Sequence changes in a minibinder against bacterial molybdopterin synthase catalytic subunit

Target, the molybdopterin synthase catalytic subunit: MSPPPPNEPSDEDRPEPYCRLYDSPLSLQEVIDQVSGPDHPGQGAVATFTGIVRDHNLGKAVTRLEYQAYPKMVLSTLGKIIRGIEADIPGARVAITHREGVLGVGDLAVVIAASAPHRAEAFEACRRAIEELKREVPIWKKEVSPEGEEWLGMRP

Starting binder: MIEFEEIIKRLLGNVKVSKPALEFEAGDKRIFIFDVEITDGKTYFVVFELDKKDRLLSVRVWEDDDNQ

Modelled complex:
């Protein structure tokens, strides 16, 4: 007879943060799968955020976005955000993917999934993740319109 | 001329400074990102923003919080 599985992972056994930077289309299901399902049996709720490229910003038409980033730095920052949230919110797990390169209208720029035993913690973890990402992640964005190009600075 | 190595050493101490890991122009700014490893194996990222006349607009430092 095999021993029963461990009841709770220790901080030393916690998996590394799941965060990825892609130059191809993002997948919501990929990110959800990192924080829910059979490998996460105690998680009773998942909250998600998707950032979508709009056809309009600050009164101007938008035809595409271009991101510039140093991937190692972005992933380091994303990992720090995830670790901080998981440390502060009991039972929370967070996964984040962000797009790099060239995006068109309707493309997903960012996908976040946060799970927790209960919905309040899942929503809070997800909200913190996107707020901290927008504040801290070093990605520069250029918006392209029929009228020209405009760099918006560090705007992930 | 901006002396990136001198500024980085003032901020981080005894470090070896190589060429920027990334450099690009963003409108009227030039961006330089350095990936700096100090002697205990910890990494810092240093981001410089310059204007078109190479005057320093800002310097920001991030610590790489790796999984140590």
């Amino acid at each position: 007879m095999s021993p029963p599985p461990p009841n709770e992972p220790s901080d030393e056994d916690r998996p590394e943060p799941y965060c990825r930077l892609y130059d191809s289309p993002l997948s919501l299901q990929e990110v959800i799968d990192q924080v829910s399902g059979p490998d996460h049996p105690g998680q009773g709720a998942v909250a998600t955020f998707t950032g979508i490229v709009r056809d309009h910003n600050l009164g101007k038409a938008v035809t595409r976005l271009e991101y510039q980033a140093y991937p190692k730095m972005v992933l380091s920052t994303l990992g720090k955000i995830i670790r901080g949230i998981e440390a502060d919110i009991p039972g929370a797990r967070v996964a984040i993917t962000h797009r790099e390169g060239v995006l068109g209208v309707g493309d997903l720029a960012v996908v976040i999934a946060a799970s927790a035993p209960h919905r309040a913690e899942a929503f809070e973890a997800c909200r913190r993740a996107i707020e901290e990402l927008k504040r801290e992640v070093p990605i520069w964005k250029k918006e392209v319109s029929p009228e020209g190009e405009e760099w918006l600075g560090m705007r992930p | 001329m901006i002396e990136f190595e001198e500024i980085i050493k003032r901020l981080l101490g005894n470090v070896k400074v190589s060429k920027p890991a990334l450099e690009f122009e963003a409108g009227d700014k030039r961006i330089f990102i350095f990936d700096v490893e100090i002697t205990d194996g910890k990494t810092y990222f240093v981001v410089f923003e310059l204007d078109k006349k190479d005057r320093l607009l800002s310097v920001r430092v991030w610590e790489d919080d790796d999984n140590q």

All structures and binding effects described here are predicted by computation, and none has been measured in a laboratory.

1. In this model, A21G appears to leave the binder worse at binding the target than the starting design, which remains the baseline. Binder Ala21, on the first strand, rests against target Tyr70, whereas glycine hardly reaches it. Packing of binder Leu22 on target Ala69 and of binder Asp35 on target Lys72 also disappears, suggesting that the methyl group helps seat this region.

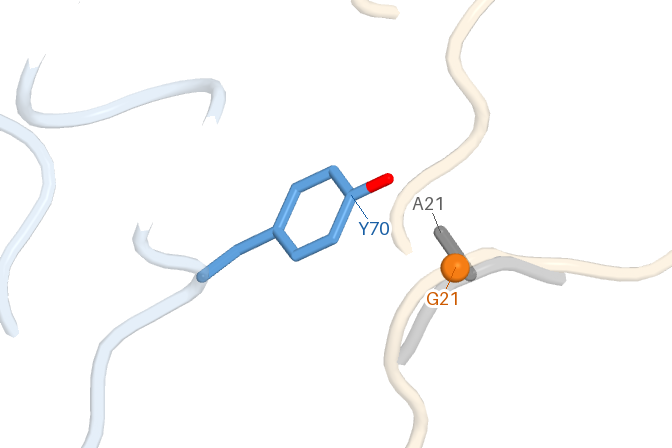
A21G beside target Tyr70, with the old side chain in gray, the new in orange and the target in blue. Here and below, any dashes link polar atoms that lie close in one sampled model; the description keeps to bonds found in a majority of the models.

2. Under F24L/G27F, predicted affinity goes down. Binder Phe24, on the first strand, spans target Gln68, Trp140 and Trp151, but the smaller leucine keeps only Trp140. The binder's new loop residue Phe27 reaches target Leu152 and Gly153, while its Leu22 and Ile33 lose target Tyr70. The added packing may not make up for these losses.

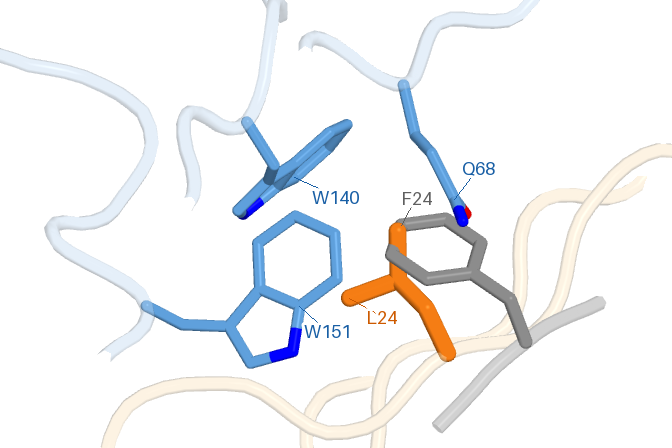
F24L with target Gln68, Trp140 and Trp151.

3. E6K/D40S/D65F is predicted to be neutral for binding relative to the baseline, and is not retained. Binder positions 6, in the helix, and 40, in a loop, have no stable target contact before or after. In another binder loop, Phe65 lies against target Lys80 as aspartate did, and adds a backbone hydrogen bond to target Ser76.

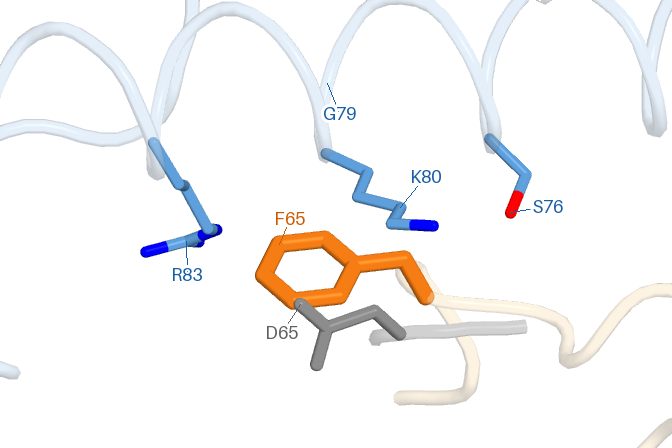
D65F near target Ser76, Lys80 and Arg83.

4. The predicted consequence of A26K/D65Y for complex formation is a loss. On the binder's first strand, Ala26 touches target Trp151, and lysine extends to Trp140 as well. Binder Tyr65 keeps the contact with target Lys80 and adds a backbone hydrogen bond to Ser76. Crowding a charged side chain against the tryptophans may be costly, although this variant does not separate the changes.

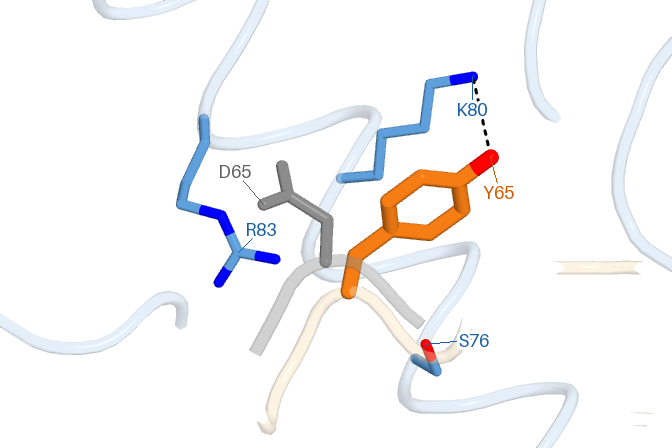
D65Y with target Ser76, Lys80 and Arg83.

5. In this model, A21G/R60Q/D65Y appears to improve binding, and it becomes the baseline. Where aspartate touched only target Lys80, binder Tyr65 also packs against Ser76 and forms a backbone hydrogen bond to it. Binder Gln60, like the arginine it replaces, only grazes target Met154, while binder Trp62 gains target Pro138. Binder Gly21 again gives up packing on target Tyr70. Because A21G alone is unfavorable, the benefit probably comes from R60Q, D65Y or the combination.

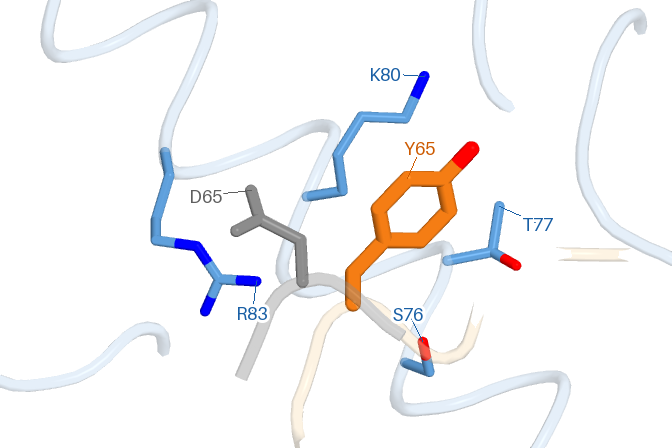
D65Y alongside target Ser76, Thr77, Lys80 and Arg83.

6. Under A26V/D64V, computed affinity drops sharply. Binder Val26 touches target Trp140 in addition to Trp151, but binder Phe24 loses that Trp151 contact. In the binder's loop, valine cannot form the hydrogen bond that Asp64 makes to target Ser76, and binder Tyr65 and Asp66 stop packing on that serine. Either disturbance could contribute.

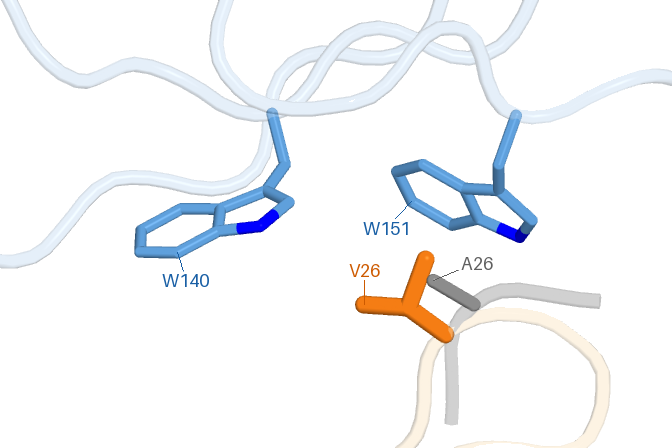
A26V beside target Trp140 and Trp151.

7. W62I is expected to be neutral for binding, and the baseline keeps tryptophan. Binder Trp62, on the fourth strand, covers target Met73, Pro138 and Met154, while isoleucine retains only Pro138. A smaller hydrophobic side chain seems sufficient here.

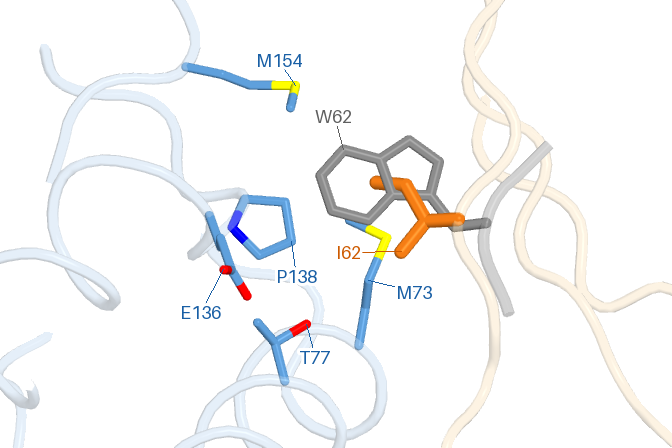
W62I among target Met73, Pro138, Met154 and nearby residues.

8. For complex formation, E63P brings a predicted gain, and it joins the baseline. Neither glutamate nor proline at this fourth-strand binder position has much contact with target Ser76, but binder Tyr65 now reaches target Thr77. Proline restricts backbone rotation, so it may help indirectly by holding the following loop in a suitable shape.

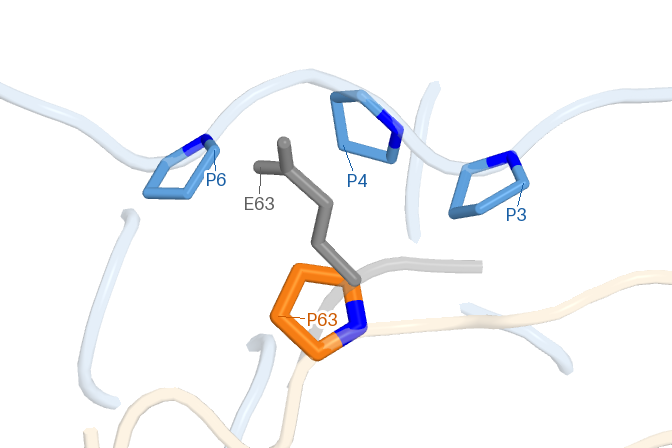
E63P with target Pro3, Pro4 and Pro6.

9. In this model, E25H/A26S/P63M appears to leave the binder far worse at binding. Binder position 25 still only brushes target Trp151, and binder Ser26 keeps alanine's contact with that ring while bringing a polar hydroxyl to it. With methionine replacing proline, binder Tyr65 loses target Thr77. These modest contact differences do not explain the size of the loss.

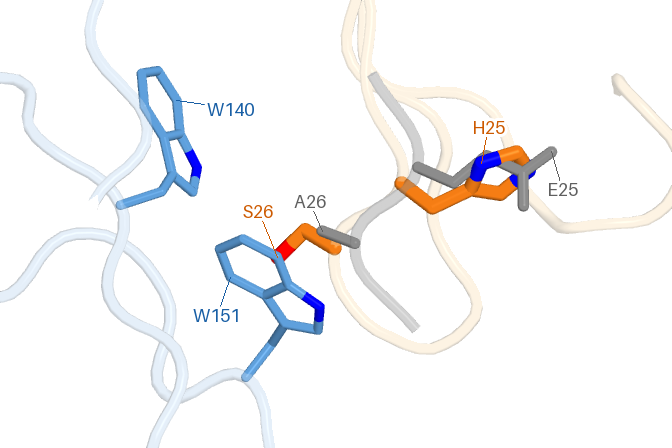
A26S and E25H near target Trp140 and Trp151.

10. Under L22F/F24M/P63S, predicted affinity falls steeply. Binder Phe22 adds target Ala69 to leucine's contact with Tyr70, binder Met24 keeps phenylalanine's partners, and binder Ser63 gains a backbone hydrogen bond to target Lys80. However, binder Tyr65 loses target Thr77 and Arg83, and binder Asp66 leaves target Ser76. A looser loop or the missing ring at position 24 may outweigh the additions.

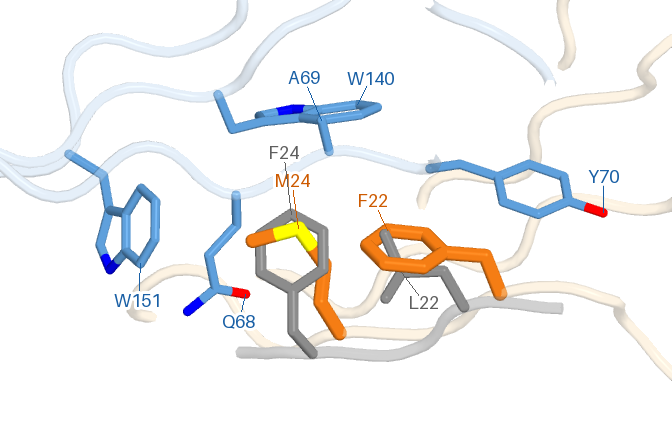
F24M and L22F with target Gln68, Ala69, Tyr70, Trp140 and Trp151.

11. D64A is predicted to be strongly detrimental to binding relative to the baseline. Alanine removes the carboxylate through which binder Asp64 hydrogen-bonds to target Ser76. Target Arg83 also loses its backbone hydrogen bond with binder Tyr65 and its salt bridge with binder Asp66. Such wide effects from a single change suggest that Asp64 anchors the whole loop against the target helix.

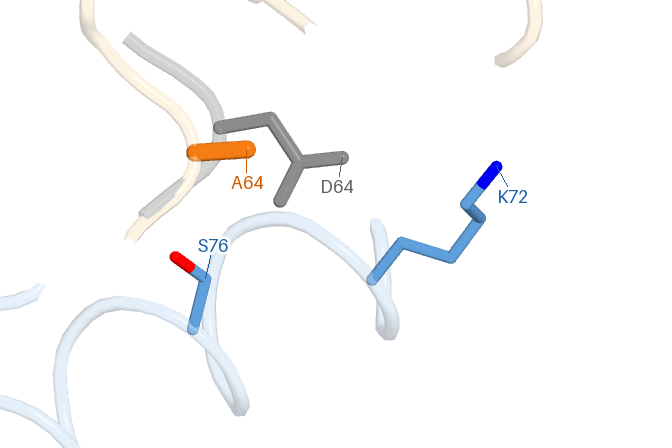
D64A beside target Lys72 and Ser76.

12. The modelled consequence of A26K for complex formation is a loss. Binder Lys26 touches target Trp151 as alanine does, so the contacts alone offer no explanation. A long, charged side chain may be costly to strip of water beside this ring, which could also account for the result of variant 4.

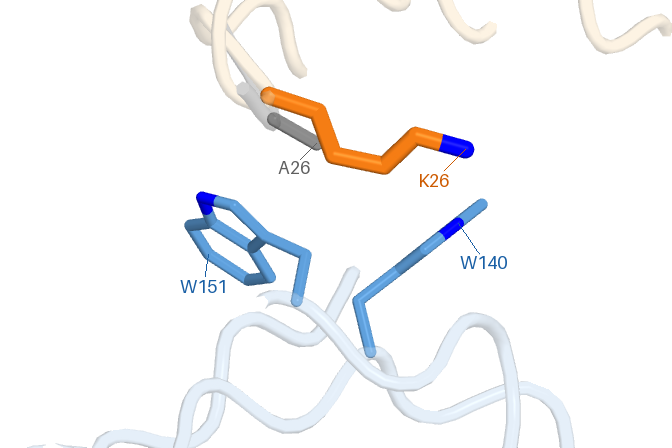
A26K with target Trp140 and Trp151.

13. In this model, P63I/Y65H/D66E appears to weaken binding. Binder His65 keeps target Lys80 and the backbone bond to Ser76, but lacks tyrosine's packing on Ser76 and Thr77 and its backbone bond to Arg83. Binder Glu66 preserves the salt bridge to target Arg83, yet binder Asp64 loses its hydrogen bond to target Ser76. The loop, now also without the preceding proline, seems less well seated.

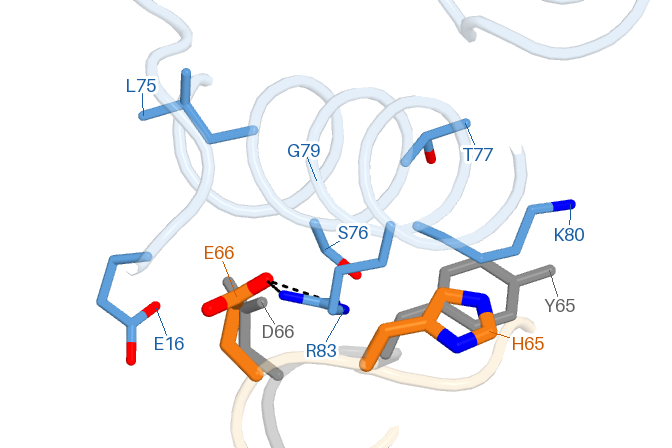
Y65H and D66E near target Ser76, Thr77, Lys80 and Arg83.

14. Under F24I/A26V/G27N, computed affinity goes down by a large margin. Binder Ile24 loses phenylalanine's contact with target Trp151, although binder Val26 adds target Trp140 and binder Asn27 hydrogen-bonds to the Trp151 backbone. Binder Val47 and Trp62 lose target Trp140 and Met154, respectively. Side chains that branch close to the backbone may fit the tryptophans poorly, but no single change is isolated.

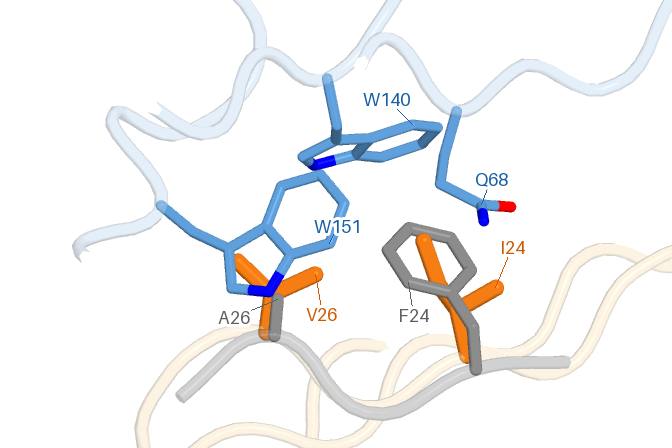
F24I and A26V beside target Gln68, Trp140 and Trp151.

15. D66N is expected to be neutral for binding and is not carried forward. The binder's loop residue still rests on target Ser76, and a hydrogen bond replaces its salt bridge to target Arg83, so the charge seems dispensable. Binder Tyr65 loses target Thr77 without evident cost, which argues against that contact alone explaining variant 8.

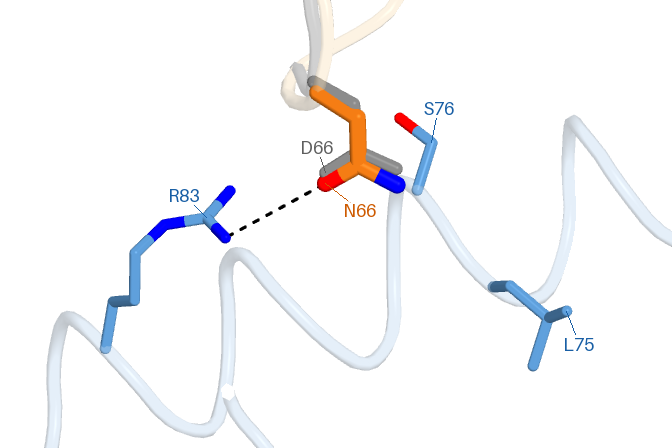
D66N with target Leu75, Ser76 and Arg83.

16. For complex formation, I2F/L22Y yields a predicted gain, and both changes enter the baseline. Binder Leu22 packs only on target Tyr70, whereas tyrosine also covers target Ala69 and hydrogen-bonds to its backbone and to target Gln68. Binder position 2 makes no lasting target contact in either form. Tyrosine's pairing of a ring with a hydroxyl is therefore the likelier cause, though it is not tested alone.

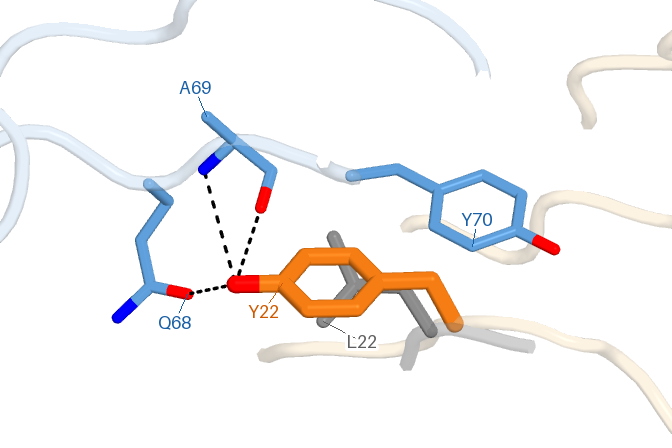
L22Y beside target Gln68, Ala69 and Tyr70.

17. In this model, Y65F appears to leave binding no better or worse, and tyrosine stays. Binder Phe65 keeps the packing on target Ser76, Thr77 and Lys80 and the backbone bond to Ser76, losing only the backbone bond to Arg83. The ring seems to suffice here without a hydroxyl.

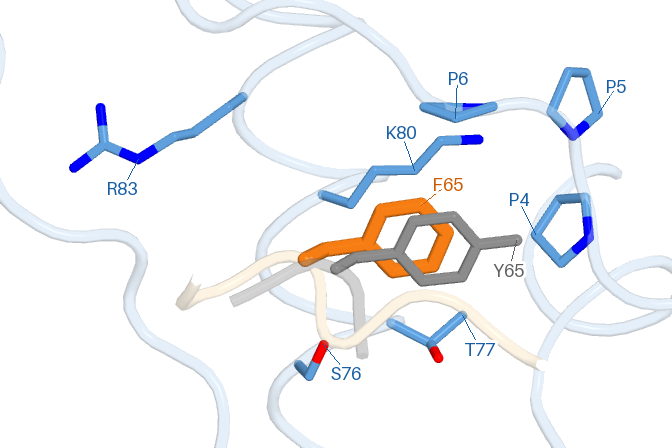
Y65F with target Ser76, Thr77, Lys80, Arg83 and nearby prolines.

The best design is variant 16, which carries I2F/A21G/L22Y/R60Q/E63P/D65Y. It is predicted to bind far better than the starting design, and its interface is modelled with confidence.

Final binder: MFEFEEIIKRLLGNVKVSKPGYEFEAGDKRIFIFDVEITDGKTYFVVFELDKKDRLLSVQVWPDYDNQ

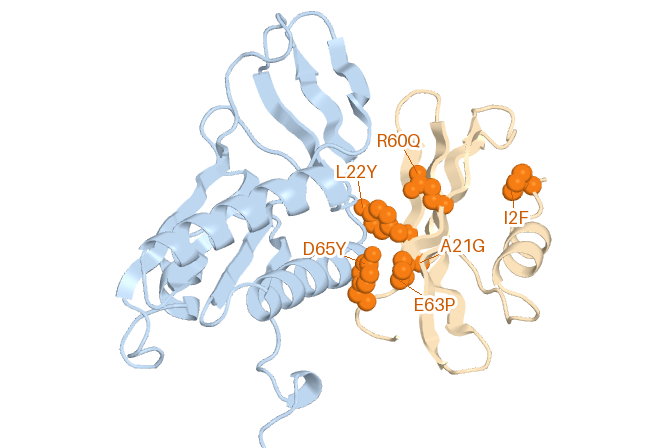
The final complex, with the target in pale blue, the binder in pale orange and side chains that differ from the start as orange spheres.

The predictions favor a largely hydrophobic sheet face over target Tyr70, Met73, Trp140 and Trp151. Binder Ile31, Ile33, Phe45 and Val47 supply much of it, and binder Asp35 adds a hydrogen bond to target Tyr70 and a salt bridge to Lys72, although none of these positions is varied. On the binder's first strand, the preferred residues are tyrosine at 22 for both packing and hydrogen bonds, phenylalanine at 24 to span the target tryptophans, and a small, nonpolar alanine at 26. Binder position 62 accepts either tryptophan or isoleucine.

Against the target helix bearing Ser76, Lys80 and Arg83, the predictions favor a binder with proline at 63, a hydrogen-bonding aspartate at 64, tyrosine or phenylalanine at 65, and aspartate or asparagine at 66. They argue most clearly against a nonpolar residue at 64 and lysine at 26, and glycine at 21 is unfavorable on its own despite being carried forward. Every variant that replaces binder Phe24 or Pro63 also fares worse, though always alongside other changes, so both are best kept even when a substitution offers new contacts.